# A nanobody against a HEAT repeat domain-containing protein from a Chloroflexota bacterium

Target sequence: MNSLIHAGMNIVLSQYEPENSDVEHRFIELLTFSSFDEIVELLDWIDARYWTEFPIWARNLIYRLTCLLEPQNIAIRDRAAMGLRSFGPDWDDEADRLETEAGRLRMNSKEIRYAH

Starting nanobody, numbered sequentially along the chain: QVQLQESGGGLVQAGGSLRLSCAASGRITDHYVVGWFRQAPGKEREFVAAINWNGGYTNYADSVKGRFTISRDNAKNTVYLQMNSLKPEDTAVYYCAAFDSRDRGGYFKYWGQGTQVTVSS

Computed backbone of the complex, before any changes:
């Protein structure tokens, strides 16, 4: 099992306990030191098992880091923007920013797409 | 509460080396993470490397693995980025950034002003 997924489980479980700072600290630290592939595994696990239960602040952190790790990845920006919009309007500004970034990346690649 | 200042940027030929420094002031605790980011003109900012203040963990972007090494000196409150085998593609403004991992709203909250690295062919 991916250590990051285990830390994500602990975030979900700890939402019902007081004084959860150590669990959040561990997750944030592990996330920062994980590979892109490990983080995508976590996102897949969240989407499959814990869509409604995984905290929004933590999802936003995951989305921010994946975009920083892969600055040319259009698909991860689309996924992040779609995910953020589904949690209500508080995150719409960040989703707008990601959609703008994805749009710029698409425009930069359009000539290549037609060159086959 | 935390202030960061980069130094060590400059012009270097391809294949050369350069060491960047990030001097931190203010309250730095063992829960802090320090990272390096870079941004070339017309491109999105990208992650380069990170280290936690206690030195137990490091992370690197795939594009720099094996060429760049992040380290820290506790006595000097300073994080270093050793950049070897430099390529023209490494040309960018390099930023030091930091956050307290206990502050979930403050992910890479603190930023330096940046230092220019230019790698000529």
């Amino acid at each position: 099992m991916n250590s990051l997924i285990h830390a994500g489980m602990n975030i979900v479980l700890s939402q019902y306990e007081p004084e959860n700072s150590d669990v959040e600290h561990r997750f944030i630290e592990l996330l920062t030191f994980s590979s892109f592939d490990e983080i995508v595994e976590l996102l897949d696990w969240i989407d499959a098992r814990y869509w409604t239960e995984f905290p929004i602040w933590a999802r936003n952190l995951i989305y921010r880091l994946t975009c920083l790790l892969e600055p040319q990845n259009i698909a991860i920006r689309d996924r992040a923007a779609m995910g953020l919009r589904s949690f209500g309007p508080d995150w719409d500004d960040e989703a707008d920013r990601l959609e703008t970034e994805a749009g710029r990346l698409r425009m930069n690649s359009k000539e290549i797409r037609y060159a086959h | 509460q935390v202030q960061l200042q980069e130094s060590g940027g400059g012009l270097v030929q391809a294949g050369g080396s350069l060491r960047l420094s990030c001097a931190a002031s203010g309250r730095i605790t063992d829960h802090y993470v320090v990272g390096w980011f870079r941004q070339a003109p017309g491109k999105e900012r990208e992650f380069v490397a990170a280290i936690n203040w206690n030195g137990g963990y490091t992370n690197y972007a795939d594009s720099v693995k094996g060429r760049f090494t992040i380290s820290r000196d506790n006595a000097k409150n300073t994080v270093y980025l050793q950049m070897n085998s430099l390529k023209p593609e490494d040309t960018a403004v390099y930023y030091c950034a930091a956050f307290d991992s206990r502050d979930r709203g403050g992910y890479f909250k603190y930023w330096g002003q940046g230092t220019q690295v230019t790698v000529s062919s």

The structures here are computed models, and each effect on binding comes from a computed judgement of the interface, not from an experiment.

## 1. Ser101 to Leu

Evaluate the effect of changing Ser101 to Leu, in CDR3, on the affinity of the nanobody for the target.

Prediction: Affinity increases, and this mutant becomes the baseline. Ser101 hydrogen-bonds to the target's His25. Leu101 gives that up and rests against the target's Ile28 and Glu29 instead, while the nanobody's His31 also lets go of His25. A likely reason is that a greasy side chain gains more beside Ile28 than a small polar one gains from a single hydrogen bond.

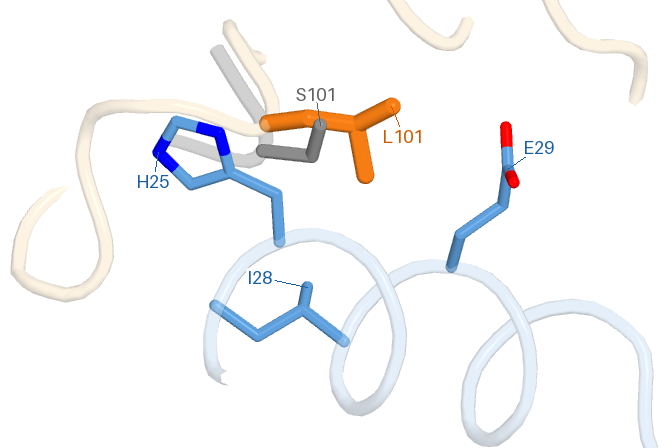
Ser101 (gray) changed to Leu (orange), with the target's His25, Ile28 and Glu29 in blue. The close-ups each come from a single predicted structure, whose polar contacts are dashed; the text counts only contacts that most of the models share.

## 2. Ile51 to Ser with Tyr107 to Leu

What verdict would you give Ile51 to Ser in CDR2, combined with Tyr107 to Leu in CDR3, for binding the target?

Prediction: Neutral; binding is flat, and the baseline stays as it was. Residue 51 has only marginal contact with the target's Phe33 before and after. Tyr107 touches the target's Ile28 and Leu61 and hydrogen-bonds to Thr32; Leu107 shifts to Leu61, Arg64, Leu65 and Leu68. The new greasy contacts may offset the lost hydrogen bond, but with two changes made together, neither can be judged alone.

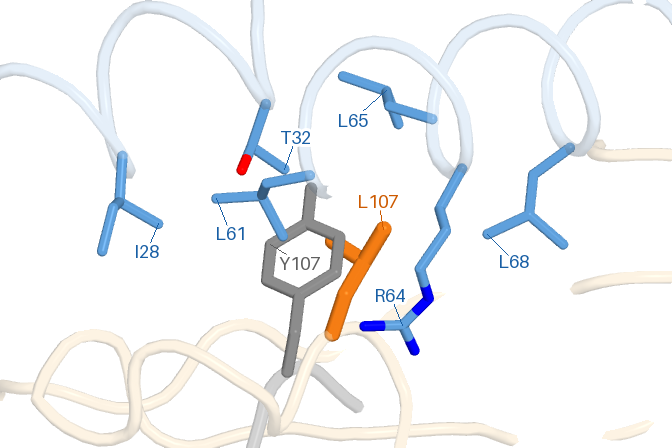
Tyr107 changed to Leu, with the target's Ile28, Thr32, Leu61, Arg64, Leu65 and Leu68.

## 3. Tyr57 to Arg with Gly105 to Tyr

What is the binding outcome of Tyr57 to Arg in CDR2 together with Gly105 to Tyr in CDR3?

Prediction: An improvement, and this double mutant is the new baseline. Arg57 keeps Tyr57's contacts with the target's Glu29 and Phe33, but swaps a hydrogen bond to Arg26 for a like charge near it. Gly105 has no steady contact, whereas Tyr105 lies against the target's Trp57. The added aromatic contact plausibly helps, though this mutant alone cannot divide the credit.

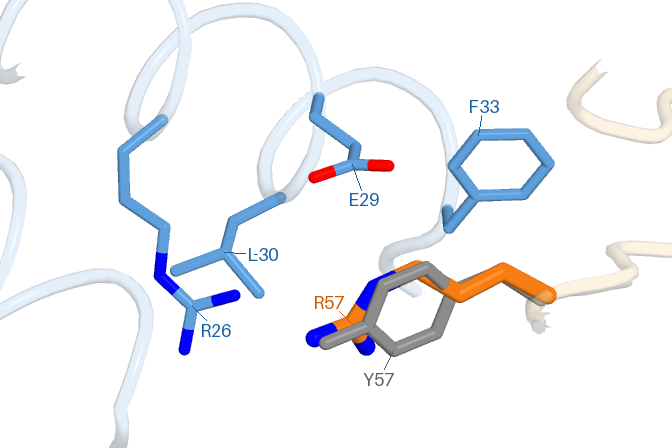
Tyr57 changed to Arg, with the target's Arg26, Glu29, Leu30 and Phe33.

## 4. Asp30 to Glu with Asn52 to Ser

Predict the consequence of Asp30 to Glu in CDR1 and Asn52 to Ser in CDR2 for target engagement.

Prediction: Probably no change in engagement, so the baseline is kept. Residue 30 has no steady target contact in either form. Asn52 hydrogen-bonds to the target's Glu29 and touches Phe33; Ser52 keeps only Phe33. Meanwhile, the nanobody's Arg57 forms a salt bridge with Glu29, which may make up for the lost hydrogen bond.

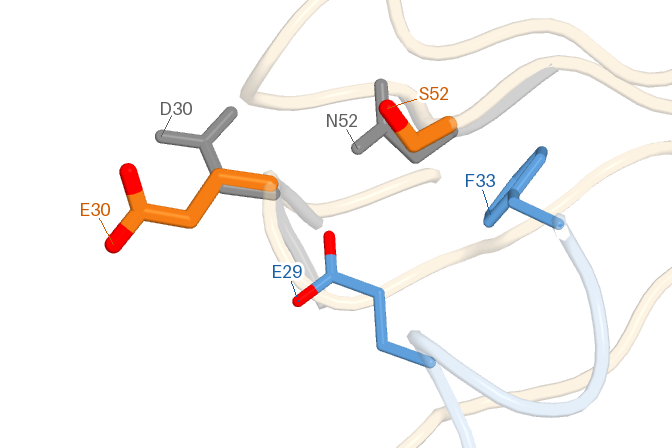
Asn52 changed to Ser and Asp30 to Glu, with the target's Glu29 and Phe33.

## 5. Arg57 to Tyr

Evaluate the effect of returning Arg57, in CDR2, to Tyr on the affinity of the nanobody for the target.

Prediction: No discernible effect on affinity; the baseline keeps Arg57. Tyr57 regains the hydrogen bond to the target's Arg26, and both side chains lie against Glu29 and Phe33. Either residue seems to suit this spot, since each is long enough to reach the same neighbours. By inference, much of the gain in the third mutant comes from Tyr105.

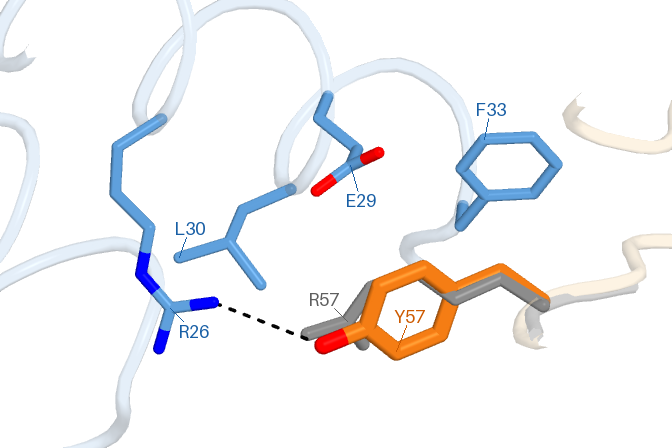
Arg57 changed to Tyr, with the target's Arg26, Glu29, Leu30 and Phe33.

## 6. Tyr107 to Leu

What verdict would you give Tyr107 to Leu, in CDR3, for binding the target?

Prediction: Unfavourable; binding goes down, and the change is not kept. In the baseline, Tyr107 touches the target's Ile28, Thr32 and Leu61 and hydrogen-bonds to Thr32, while its backbone hydrogen-bonds to Arg64. Leu107 keeps Leu61 and adds Arg64 and Leu65, but loses both hydrogen bonds. Nearby, the nanobody's Phe47, Ala50 and Phe108 each lose a target contact. Leu is greasy enough for this patch, but it lacks Tyr's polar group and aromatic ring, which may be the cost here.

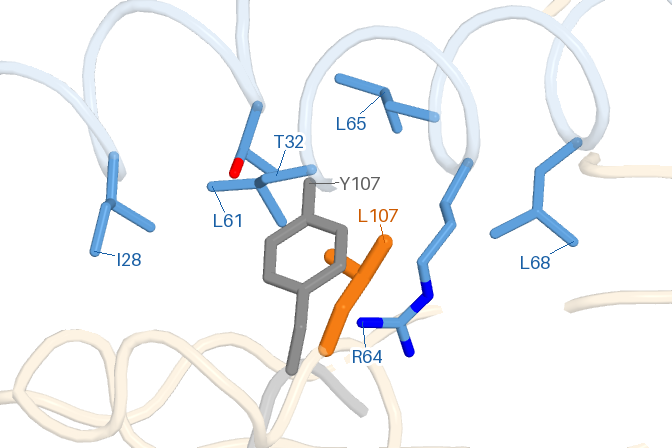
Tyr107 changed to Leu, with the target's Ile28, Thr32, Leu61, Arg64, Leu65 and Leu68.

## 7. Tyr107 to His

What is the binding outcome of Tyr107 to His, at the same CDR3 position?

Prediction: A large reduction, leaving the baseline unchanged. The model no longer finds a dependable placement for the nanobody, so His107 has no contacts that can be trusted. Tyr107 sits among the target's Ile28, Thr32 and Leu61. His is also aromatic, but it is smaller and more polar, which probably suits the greasy part of that patch less well.

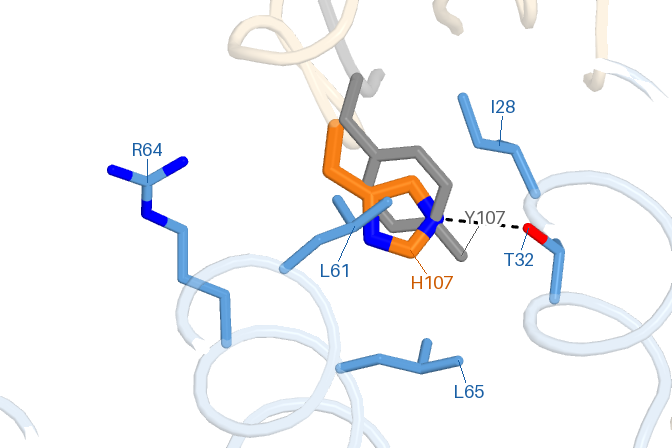
Tyr107 changed to His, with the target's Ile28, Thr32, Leu61, Arg64 and Leu65.

## 8. Leu101 to Met

Predict the consequence of Leu101 to Met, in CDR3, for target engagement.

Prediction: Probably weaker engagement, so Leu101 stays. Leu101 touches both Ile28 and Glu29 of the target, while Met101 touches only Glu29. The nanobody's Arg57 gains a salt bridge with Glu29, but that does not rescue the mutant. Met is greasy too, so the likelier problem is its longer, more flexible shape, which leaves Ile28 uncovered.

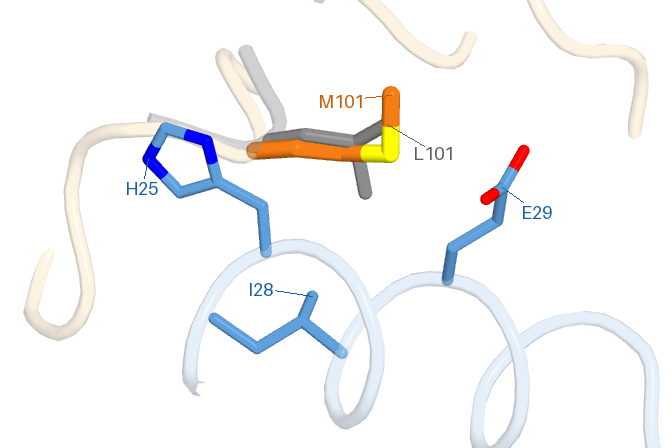
Leu101 changed to Met, with the target's His25, Ile28 and Glu29.

## 9. Thr58 to Gly with Leu101 to Asn

Evaluate the effect of Thr58 to Gly in CDR2, along with Leu101 to Asn in CDR3, on the affinity of the nanobody for the target.

Prediction: Affinity decreases sharply, and the baseline stands. The model loses any reliable placement for this mutant. Thr58 only grazes the target's Phe33, whereas Leu101 lies against Ile28 and Glu29. Putting a polar Asn beside Ile28 is a plausible cause, but Gly58 could also loosen the loop, and the pair is not separated.

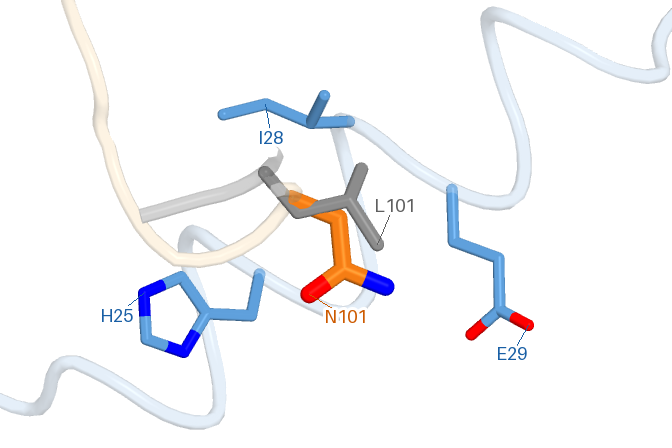
Leu101 changed to Asn, with the target's His25, Ile28 and Glu29.

## 10. Tyr107 to Arg

What verdict would you give Tyr107 to Arg, in CDR3, for binding the target?

Prediction: Strongly unfavourable; binding goes far down, and Tyr107 remains. Again no trustworthy placement emerges, so the contacts of Arg107 are unknown. Tyr107 is held by the target's Ile28, Thr32 and Leu61, close to Arg64. A positive charge is probably a poor fit beside greasy residues and another Arg.

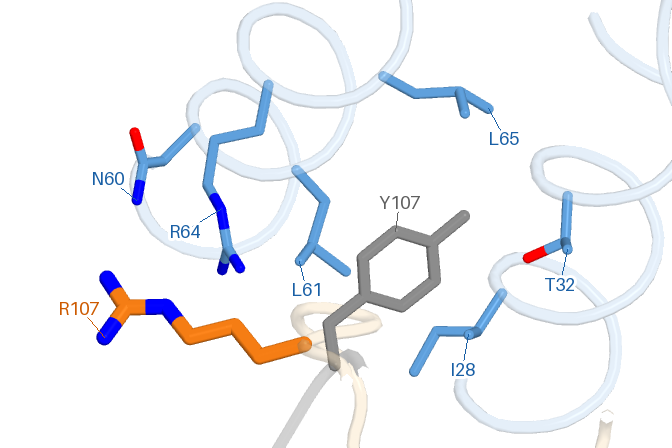
Tyr107 changed to Arg, laid onto the earlier design's pose, with the target's Ile28, Thr32, Asn60, Leu61, Arg64 and Leu65.

## 11. Ala50 to Thr with Arg57 to Ser

What is the binding outcome of Ala50 to Thr and Arg57 to Ser, both in CDR2?

Prediction: A large reduction, so neither change is carried forward. In the baseline, Ala50 and Arg57 both touch the target's Phe33, and Arg57 also reaches Glu29. The model has no dependable placement for the mutant. Thr50 may be too bulky and Ser57 too short, but the two changes are made together and the blame cannot be assigned.

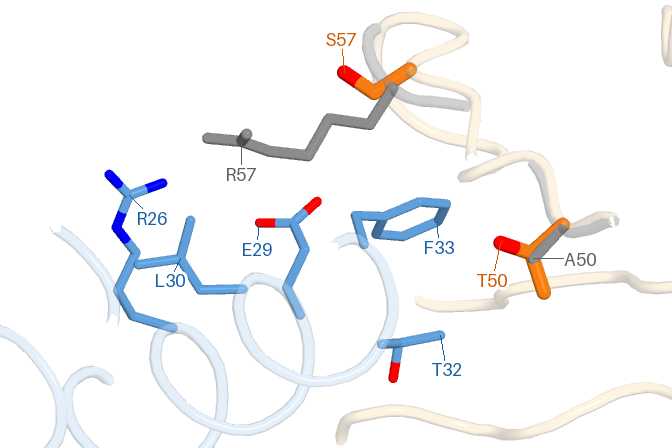
Arg57 changed to Ser and Ala50 to Thr, laid onto the earlier design's pose, with the target's Arg26, Glu29, Leu30, Thr32 and Phe33.

## 12. Asn52 to Ser

Predict the consequence of Asn52 to Ser alone, in CDR2, for target engagement.

Prediction: Probably no change in engagement; the baseline keeps Asn52. Ser52 still touches the target's Phe33 but loses the hydrogen bond to Glu29. As in the earlier double mutant, the nanobody's Arg57 picks up a salt bridge with Glu29. One polar contact seems to stand in for the other.

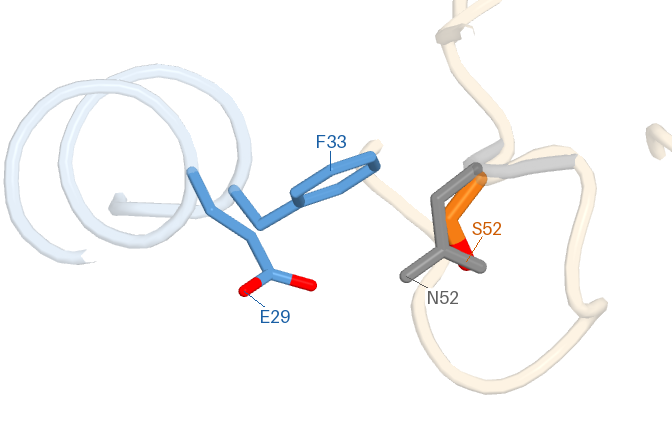
Asn52 changed to Ser, with the target's Glu29 and Phe33.

## 13. His31 to Asp

Evaluate the effect of His31 to Asp, in CDR1, on the affinity of the nanobody for the target.

Prediction: No discernible effect on affinity, and His31 stays in the baseline. His31 touches the target's His25 in the starting design, but has no steady contact once Leu101 is in place. Asp31 has none either. The nanobody's Arg104 gains a contact with the target's Glu24, without a visible benefit. A position that touches nothing has little to lose.

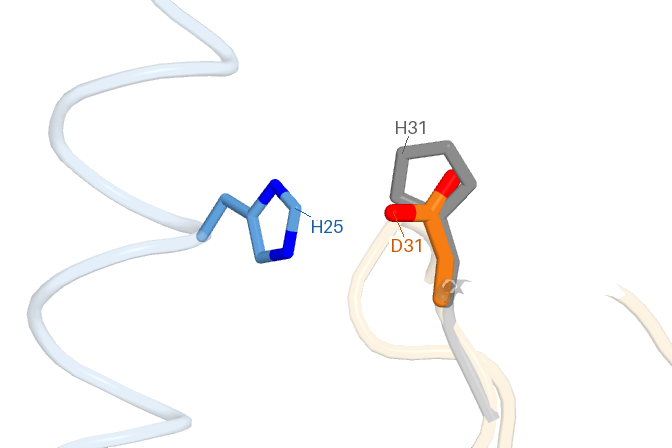
His31 changed to Asp, with the target's His25.

## 14. Asp30 to Glu

What verdict would you give Asp30 to Glu alone, in CDR1, for binding the target?

Prediction: Neutral; binding is flat, and the baseline does not move. Neither Asp30 nor Glu30 makes steady contact with the target, and the negative charge is kept. The nanobody's Tyr105 loses its contact with the target's Trp57 in this model, yet the predicted binding holds. The contacts do not explain why that loss costs nothing.

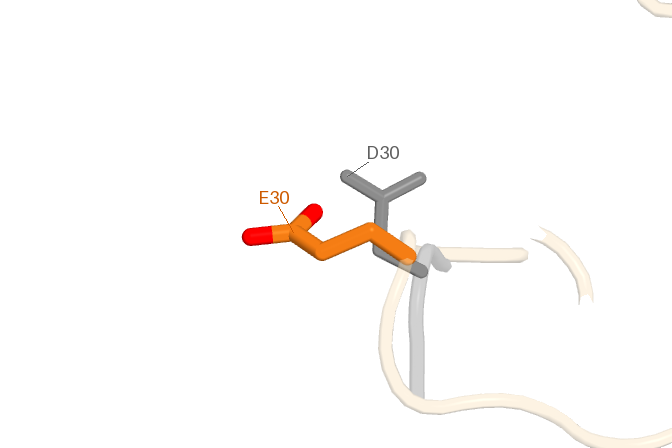
Asp30 changed to Glu, with no target residue close enough to be drawn.

## 15. Phe99 to Asn with Tyr105 to Phe

What is the binding outcome of Phe99 to Asn and Tyr105 to Phe, both in CDR3?

Prediction: A large reduction, and the baseline is retained. Phe99 lies against the target's Ile28 and Tyr105 against Trp57; the mutant has no reliable placement. Phe105 stays aromatic, so swapping a greasy Phe99 for a polar Asn looks the more disruptive step. That is only an inference, because neither change is tested alone.

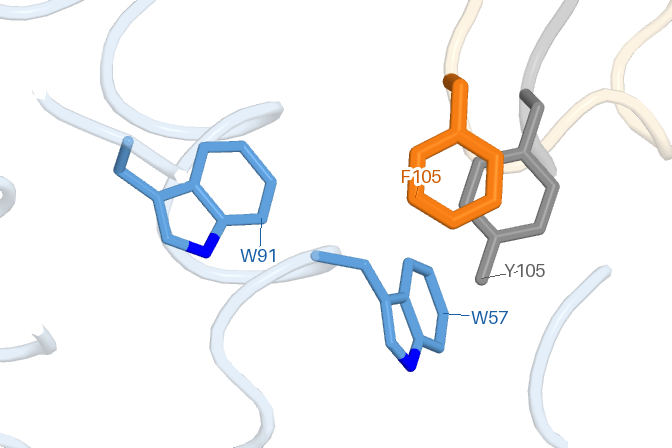
Tyr105 changed to Phe, with the target's Trp57 and Trp91.

## 16. Leu101 to Ser

Predict the consequence of returning Leu101, in CDR3, to Ser for target engagement.

Prediction: Probably weaker engagement, so Leu101 is kept. Ser101 recovers its hydrogen bond to the target's His25 but gives up Ile28 and Glu29, and the nanobody's Arg57 also loses its contact with Glu29. This mirrors the first mutant: here a greasy side chain again seems worth more than the polar one.

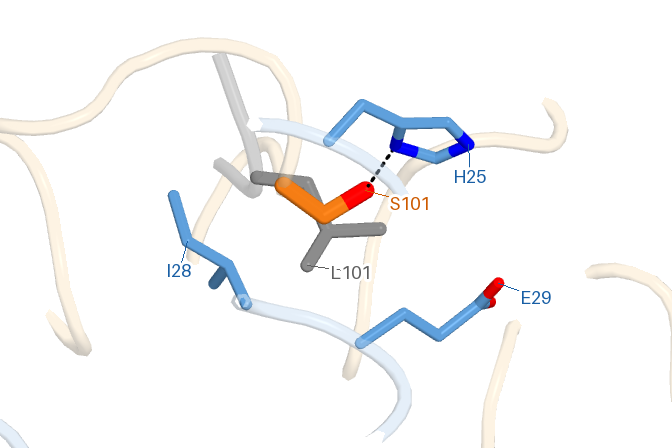
Leu101 changed to Ser, with the target's His25, Ile28 and Glu29.

## 17. Asn59 to Asp

Evaluate the effect of Asn59 to Asp, in CDR2, on the affinity of the nanobody for the target.

Prediction: Affinity decreases sharply, and Asn59 stays. The Asn59 side chain hydrogen-bonds to the target's backbone at Thr32 and Ser34 and touches Phe33. The mutant has no dependable placement. Asp is almost the same size, so its negative charge, and the hydrogen bonding it changes, is the likely fault.

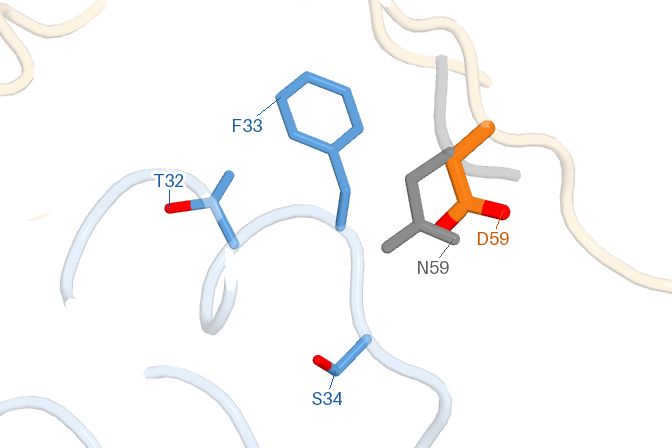
Asn59 changed to Asp, with the target's Thr32, Phe33 and Ser34.

## The final design

The best design is the baseline set by the third mutant: the starting nanobody with Ser101 to Leu, Tyr57 to Arg and Gly105 to Tyr. Its predicted binding is far better than the start's, and confidence in its modelled interface is moderate.

Final sequence: QVQLQESGGGLVQAGGSLRLSCAASGRITDHYVVGWFRQAPGKEREFVAAINWNGGRTNYADSVKGRFTISRDNAKNTVYLQMNSLKPEDTAVYYCAAFDLRDRYGYFKYWGQGTQVTVSS

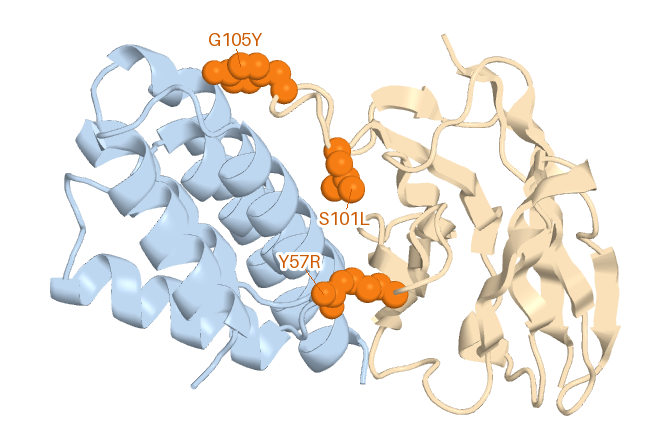
The whole final complex, target pale blue and nanobody pale orange, with the side chains that differ from the start as orange spheres.

## What this target wants from a binder

The predictions favor a greasy, aromatic-rich CDR3 with a few well-placed polar contacts. Position 101 wants Leu beside the target's Ile28 and Glu29; Ser and Met are both weaker there. Position 107 wants Tyr, which combines an aromatic ring with a hydrogen bond to Thr32. His and Arg are far worse, and Leu is worse in the final background, though it was neutral alongside Ser51 in an earlier one. Tyr105, against Trp57, probably supplies much of the third mutant's gain.

In CDR2, Asn59 should keep its uncharged side chain for the backbone at Thr32 and Ser34. Position 57 accepts Arg or Tyr equally, so reach seems to matter more than charge. Ala50 and Phe99 are best left alone, although the evidence comes only from paired changes. Positions 30, 31 and 52 tolerate the swaps tried, so they offer room for change but little predicted gain.

The main thing to avoid is placing charged or strongly polar groups against the greasy surface around Ile28 and Leu61.